The target was a VWFA domain-containing protein from Micromonosporaceae.

Target sequence: MPDWIRRDFGGVGLTQSPPGRHLAALQARYRGSVLLCIDVSSSMGCHEDGRTRVAHAVAGAERFVNDAVGANYDVGLVLWNSGIVRHVPLSRDPRPVLDGLRQARAAGGTNVNPALRLGIQQLGSLTGDRVMAIFGDGDIGPVAPALASSREAAALGIRIIVRGLGEYAAGQMAQIATEDAGDEPGAGVVHTAADIEHGIAGMAGALGLTALSRRGRS

Starting binder sequence: SVREEFEEFFNDEIIDELLESEDELSDELAEKIVNEIMKIQGMSRSDAAKLLKRAAEEYKQLKKIFKNRKKLQKEITREFFMNVFVSPDVLQ

Predicted complex (target, then binder):
């Protein structure tokens, strides 16, 4: 800042004005919403090099949440197994999601459809970019209901980004991914448990790719 | 009009300079902007400087909030400065 600008204000001035209304308006116009959905079925309790799969997933999820907030997204959390284990509502504040992640524990079976239904309920009526980012390490449970839910989400303009641990889980998860997910080819396969963190965190790359409506018309 | 004059001033070169700025605007860029505010809005130099200082502080926060939205950064930068300078709120 030039000295003549600093000298004119004497270190006093605009800090006593109402804060950033233009910033708030732009944030509201370009806000996205993402629901991070993490598989916590019993297989996620498997150890790889002294850590559980769920511990790797939590580390990746924490990185994802910070990156999503840095892209101007509200973030929520779904921990799922055969049902909804935990739902943290969408918020601008990442702290409730980070707290929810610390409670992630592996147990129970596998059915992704309740998470898909919750995502439709929470995201379907919102404006802006609406995303579900879903990680699983096995099957998705009953396929026909999950596929129907994925089609409904797509019709509402919800993007579904997926990651699966290994080729089988990735093939299962690919069934519910939307065509407009914005993901790179092959990114849906997390090759080993050691790659889970990067695989989950990397879903945030798709958040910055969507061109929102020009001039905030979304 | 005021809007059209600011649209002409905020060309791609000026927007790129704003995006490339670090913690503060360069002296040269800040002087260019103050002179255009004075010319277009008819403000005193002191009022134009207050407006720019406020805008620069807010823009620093905007860059942090949208740091991961690279495809939108030019559009958001242009929209921000247009909103601030076309309808200024500097006399508080």
């Amino acid at each position: 800042m030039p000295d003549w600008i600093r000298r004119d204000f004497g270190g006093v001035g605009l800090t006593q004005s109402p804060p950033g209304r233009h910033l708030a308006a732009l944030q509201a116009r370009y806000r996205g919403s993402v629901l991070l959905c993490i598989d916590v079925s019993s297989s996620m309790g498997c150890h790889e090099d002294g850590r559980t799969r769920v511990a790797h997933a939590v580390a990746g999820a924490e990185r994802f949440v910070n990156d999503a907030v840095g892209a101007n997204y509200d973030v929520g959390l779904v921990l799922w197994n055969s049902g909804i284990v935990r739902h943290v509502p969408l918020s601008r504040d990442p702290r409730p999601v980070l707290d929810g992640l610390r409670q992630a524990r592996a147990a129970g079976g596998t059915n992704v459809n309740p998470a898909l239904r919750l995502g439709i309920q929470q995201l379907g009526s919102l404006t802006g970019d609406r995303v579900m980012a879903i990680f699983g390490d096995g099957d998705i449970g009953p396929v026909a209901p999950a596929l129907a839910s994925s089609r409904e989400a797509a019709a509402l303009g919800i993007r579904i980004i997926v990651r699966g641990l290994g080729e089988y889980a990735a093939g299962q998860m690919a069934q519910i991914a939307t065509e407009d997910a914005g993901d790179e080819p092959g990114a849906g396969v997390v090759h080993t448990a050691a790659d889970i963190e990067h695989g989950i965190a990397g879903m945030a790359g798709a958040l910055g790719l969507t061109a929102l409506s020009r001039r905030g018309r979304s | 009009s005021v809007r059209e004059e600011f649209e002409e001033f905020f060309n791609d070169e000026i927007i790129d300079e704003l995006l490339e700025s670090e913690d503060e605007l360069s002296d040269e860029l800040a002087e260019k902007i103050v002179n255009e505010i004075m010319k277009i809005q008819g403000m005193s130099r002191s009022d134009a400087a207050k407006l720019l200082k406020r805008a620069a502080e807010e823009y620093k926060q905007l860059k942090k909030i949208f740091k991961n939205r690279k495809k939108l950064q030019k559009e958001i930068t242009r929209e921000f400065f247009m909103n601030v300078f076309v309808s200024p709120d500097v006399l508080q």

All structures and binding outcomes described here were predicted by computation, not measured.

## Round 1: Leu25 and Ser87

The starting binder received isoleucine in place of Leu25 and glutamate in place of Ser87, both in loops, and computed binding went up. Neither original residue had a persistent target contact. Ile25 only grazed target Met1, whereas Glu87 formed a salt bridge with target Arg21 and hydrogen-bonded through its backbone to Arg21 and His22. Binder Phe80 gained packing against target Leu23 and binder Asn83 a backbone hydrogen bond to His22, while binder Glu58 lost its bonds to the His22 and Leu23 backbone.

The new charge pair was a plausible source of the gain, although neither substitution was tested alone. Both were carried forward in the current lead.

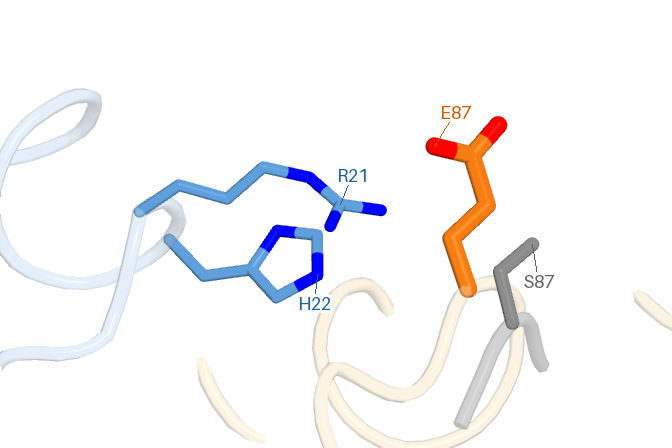
Glutamate in place of binder Ser87, with the old side chain in gray, the new one in orange, and target Arg21 and His22 in blue. Each close-up shows one of several predicted models, with close polar atoms joined by dashes; the text follows the consensus of the predictions, so the two can differ.

## Round 2: Phe80

Leucine in place of Phe80, in binder helix 5, was predicted to be tolerated. The phenyl ring had rested against target Leu23 and Leu26, and the smaller leucine reached only Leu26. An aliphatic side chain apparently served this nonpolar patch about as well. The current lead kept Phe80.

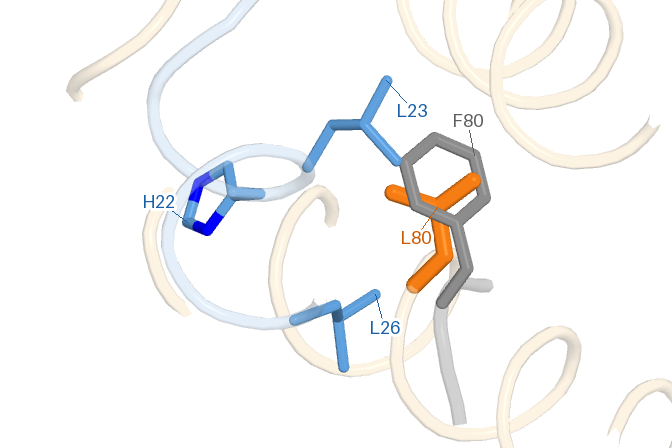
Leucine in place of binder Phe80, with target His22, Leu23 and Leu26.

## Round 3: Arg69 and Lys71

Glutamine in place of Arg69, in a binder loop, together with arginine in place of Lys71, in helix 5, left computed binding about level. Arg69 had hydrogen-bonded to the backbone of target Tyr30 and Ala71 and lain against Ala71, Tyr73 and Gly208; glutamine retained only the Gly208 contact. Binder position 71 exchanged packing on target Leu209 for marginal contact with Thr210 and Leu212. Binder Ile65 and Asn68 also lost contacts, suggesting that this set of interactions contributed little on balance. Neither substitution was kept.

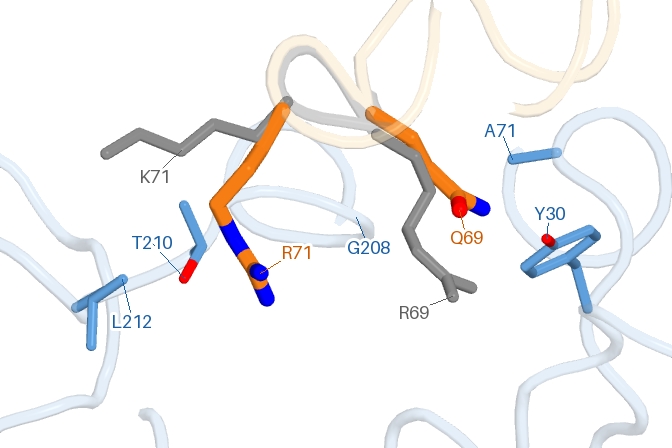
Glutamine in place of binder Arg69 and arginine in place of Lys71, with the old binder superposed on the new pose beside target Tyr30, Ala71, Gly208, Thr210 and Leu212.

## Round 4: Val84

Serine in place of Val84, in binder helix 5, was predicted to be advantageous. Valine had packed against target His22, which the smaller, polar serine scarcely reached. Binder Val34 lost contact with target Trp4, and binder Glu79 lost its hydrogen bond to target Tyr30. These contact changes did not explain the gain. Ser84 joined the current lead.

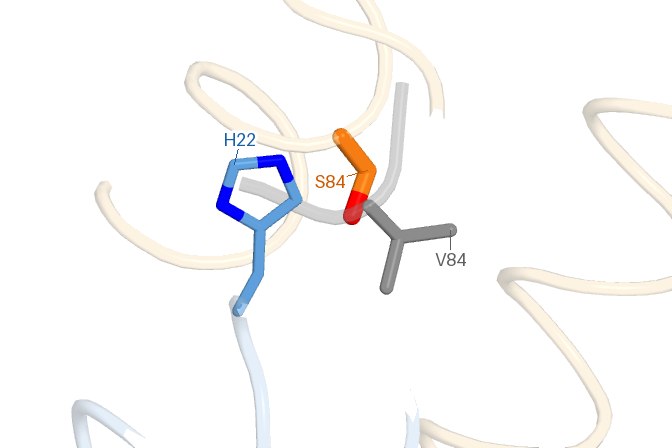
Serine in place of binder Val84, beside target His22.

## Round 5: Ile65

With valine in place of Ile65, in binder helix 4, computed binding went down. Both residues packed against target Gln27 and Asn72 and shared a main-chain hydrogen bond with Asn72, so the contacts offered no direct explanation. Valine, one carbon smaller, may have filled the space less completely. Ile65 was retained.

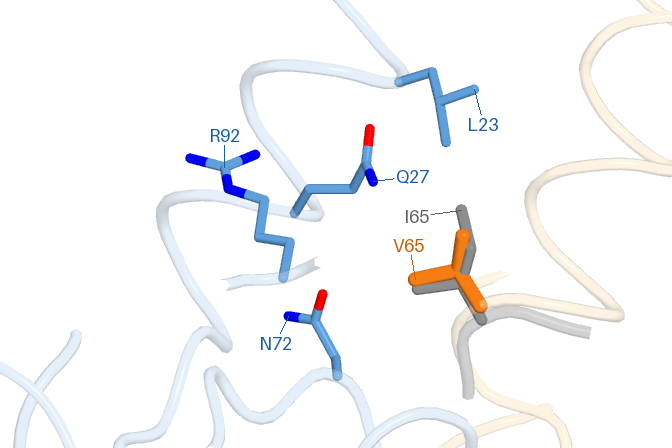
Valine in place of binder Ile65, with target Leu23, Gln27, Asn72 and Arg92.

## Round 6: Arg69

Phenylalanine in place of Arg69, in the binder loop preceding helix 5, raised computed binding. In the current lead, arginine had contacted target Ala71 and hydrogen-bonded to the backbone of Tyr30 and Ala71. The ring instead settled against target Tyr73, Gly208 and Ala211. Binder Lys67 lost its contacts with target Gly70, and binder Ile65 its packing against target Gln27.

Since polar glutamine had brought no gain as part of round 3, this site seemed to reward a broad nonpolar surface more than hydrogen bonding. Phe69 was carried forward.

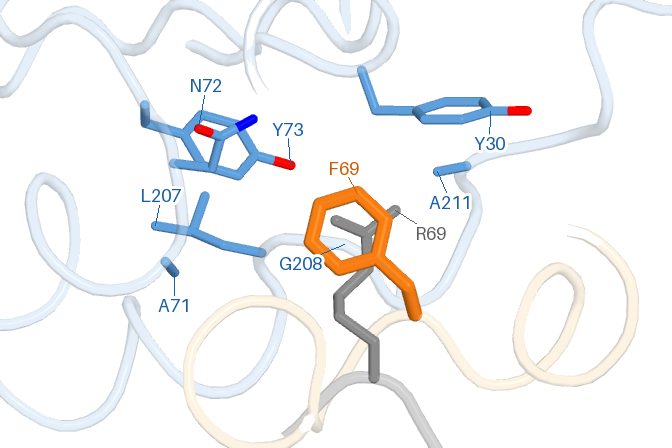
Phenylalanine in place of binder Arg69, with target Tyr30, Ala71, Asn72, Tyr73, Leu207, Gly208 and Ala211.

## Round 7: Arg45

A charge reversal in binder helix 4, glutamate in place of Arg45, was predicted to be tolerated. Either side chain lay against target Trp4, although binder Ala49 lost its own contact with that ring in the variant. The packing evidently did not require a positive charge. The current lead was unchanged.

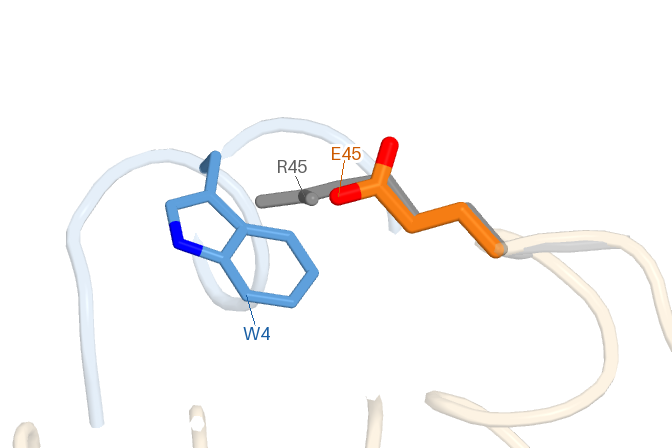
Glutamate in place of binder Arg45, beside target Trp4.

## Round 8: Arg45 and Ala49

Glutamate in place of Arg45 was next combined with glutamate in place of Ala49, a turn further along the helix, and computed binding stayed about the same. Arg45 had contacted target Trp4, and Ala49 both Trp4 and Ile5; neither glutamate engaged the target consistently. Also lost were binder Glu24's salt bridge to target Arg6, Ile25's main-chain bond to target Met1, and Ala30's packing against target Pro2. These contacts with the target's N-terminal segment therefore appeared to count for little. The pair was not adopted.

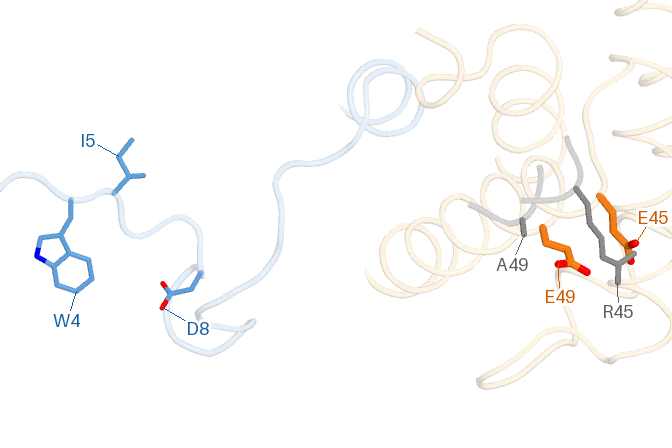
Glutamates in place of binder Arg45 and Ala49, with target Trp4, Ile5 and Asp8.

## Round 9: Phe80 and Asp89

Methionine in place of Phe80, in binder helix 5, with glutamate in place of Asp89, in the following loop, was predicted to be damaging. Phe80 had covered target His22, Leu23 and Leu26, whereas methionine met only Leu26. Glu89 preserved the salt bridge to target Arg21 and added packing against Ser17 and Arg21. However, binder Glu87 lost its bridge to Arg21, and both it and binder Asn83 lost backbone hydrogen bonds to His22. New packing by binder Lys50, Glu58 and Ile65 did not compensate.

Because Leu80 had been tolerated with similarly reduced packing, disruption around target Arg21 and His22 was a plausible cause, though neither substitution could be singled out. Both were discarded.

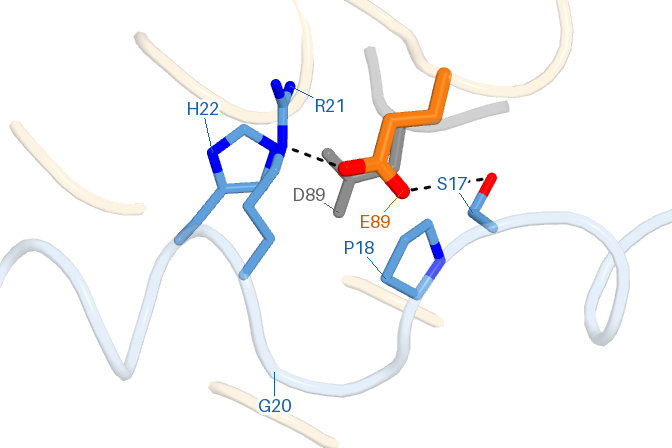
Glutamate in place of binder Asp89, with target Ser17, Pro18, Gly20, Arg21 and His22.

## Round 10: Asn35

Aspartate in place of Asn35, in binder helix 3, made no appreciable difference to computed binding. Neither residue held a target contact, so the added charge probably lay too far away to matter. Binder Ala49 picked up packing against target Phe9 without evident benefit. The current lead kept Asn35.

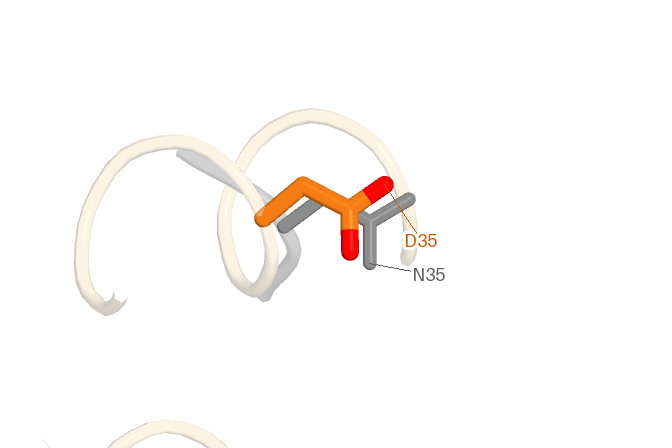
Aspartate in place of binder Asn35, with no target residue near enough to be shown.

## Round 11: Phe80

Proline in place of Phe80 was predicted to be severely damaging. The variant could not be positioned reliably on the target, so no new contacts could be compared with the ring's packing against target His22, Leu23 and Leu26. Proline lacks the amide hydrogen needed for helical hydrogen bonding. Given that leucine had been tolerated, distortion of binder helix 5 was a likelier cause than loss of the ring alone. The substitution was rejected.

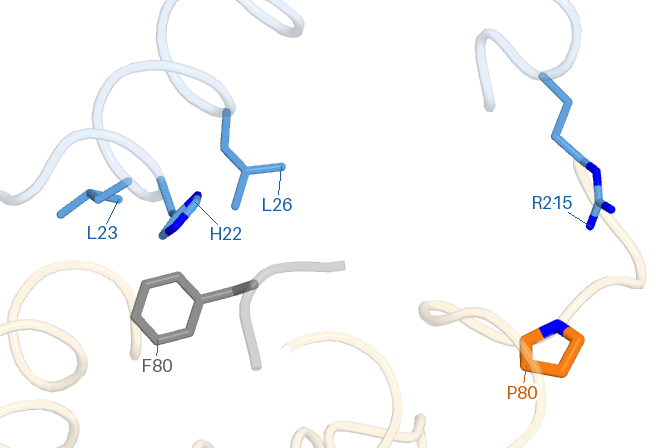
Proline in place of binder Phe80, with the variant superposed on the earlier design's pose beside target His22, Leu23, Leu26 and Arg215.

## Round 12: Asp27

With glutamate in place of Asp27, in binder helix 3, computed binding held steady. Both acids rested against target Pro2, suggesting room for either length. Binder Gln61 lost contact with target Leu23 at no apparent cost. Asp27 remained.

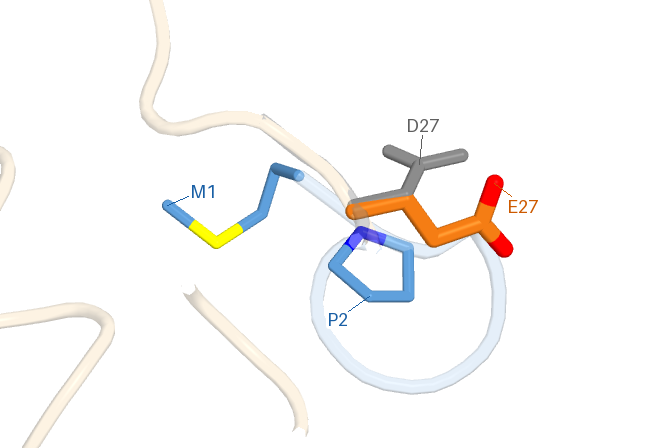
Glutamate in place of binder Asp27, with target Met1 and Pro2.

## Round 13: Glu24

Aspartate in place of Glu24, in a binder loop, was predicted to be tolerated. The shorter acid maintained the salt bridge to target Arg6, perhaps because the loop and the long arginine side chain could adjust. The current lead stayed as it was.

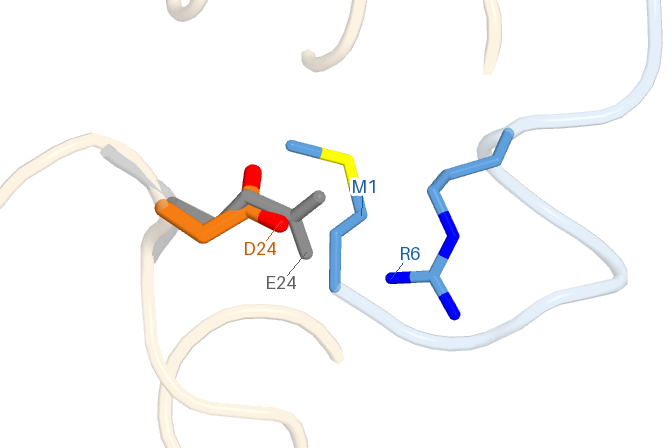
Aspartate in place of binder Glu24, with target Met1 and Arg6.

## Round 14: Val34 and Glu58

Alanine in place of Val34, in binder helix 3, and leucine in place of Glu58, in helix 4, together lowered computed binding. Ala34 kept valine's contact with target Trp4 and added Ile5. Leu58 packed against target Pro19 and Leu23 but could not reproduce glutamate's hydrogen bond to the Gly20 backbone. Binder Arg54 gained a hydrogen bond to target Ser17, while binder Glu24, Ile25 and Gln61 lost contacts.

Those last losses had been tolerated in rounds 8 and 12, making the missing bond to Gly20 a reasonable suspect, although an effect of Ala34 could not be excluded. Neither substitution was kept.

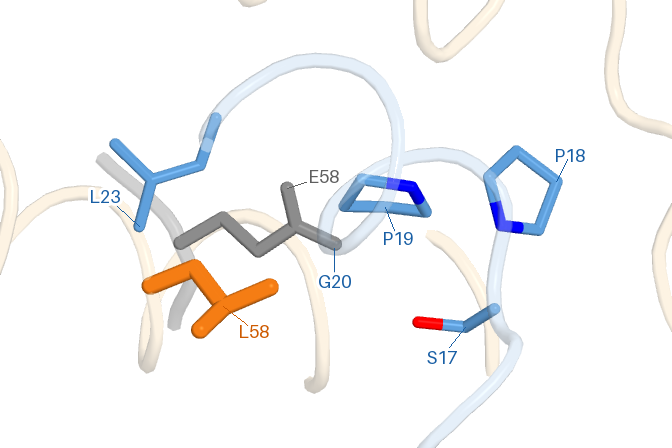
Leucine in place of binder Glu58, with target Ser17, Pro18, Pro19, Gly20 and Leu23.

## Round 15: Arg54

Glutamine in place of Arg54, in binder helix 4, was predicted to be neutral. Arginine had only brushed target Pro18 and Gly20, and glutamine made similarly faint contact with Val12 and Leu14, consistent with a peripheral position. Arg54 was retained.

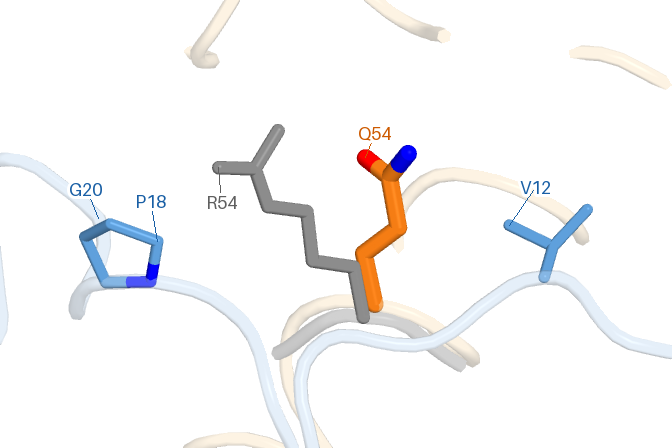
Glutamine in place of binder Arg54, with target Val12, Pro18 and Gly20.

## Final design

The best design was that of round 6, carrying Ile25, Phe69, Ser84 and Glu87. Its computed binding was far better than that of the starting binder, and its interface was predicted with confidence.

Final binder sequence: SVREEFEEFFNDEIIDELLESEDEISDELAEKIVNEIMKIQGMSRSDAAKLLKRAAEEYKQLKKIFKNFKKLQKEITREFFMNSFVEPDVLQ

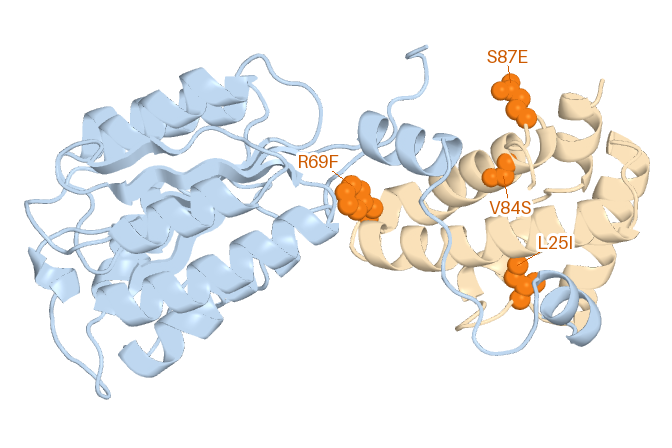
The final complex, with the target in pale blue, the binder in pale orange, and side chains that differ from the start as orange spheres.

## What the predictions favored

The modelled interface centered on binder helices 4 and 5 and their adjoining loops. Nonpolar Leu62, Phe66, Leu72, Ile76 and Phe80 covered the target helix bearing Leu23, Leu26 and Tyr30, while binder Glu79 paired with target Arg29. Of these positions only 80 was varied, and it accepted phenylalanine or leucine.

The predictions favored an aromatic ring at binder position 69, facing target Tyr73, Gly208 and Ala211, along with isoleucine over valine at 65 and, for unclear reasons, serine over valine at 84. Paired substitutions more tentatively supported glutamate at 87 and aspartate at 89 beside target Arg21, and a hydrogen-bond acceptor at 58 facing the target Gly20 backbone. Binder positions 24, 27, 35, 45, 49 and 54 were indifferent to the substitutions tried.

The predictions argued against shortening Ile65, combining Met80 with Glu89 or Ala34 with Leu58, and, most strongly, placing proline at position 80 within helix 5.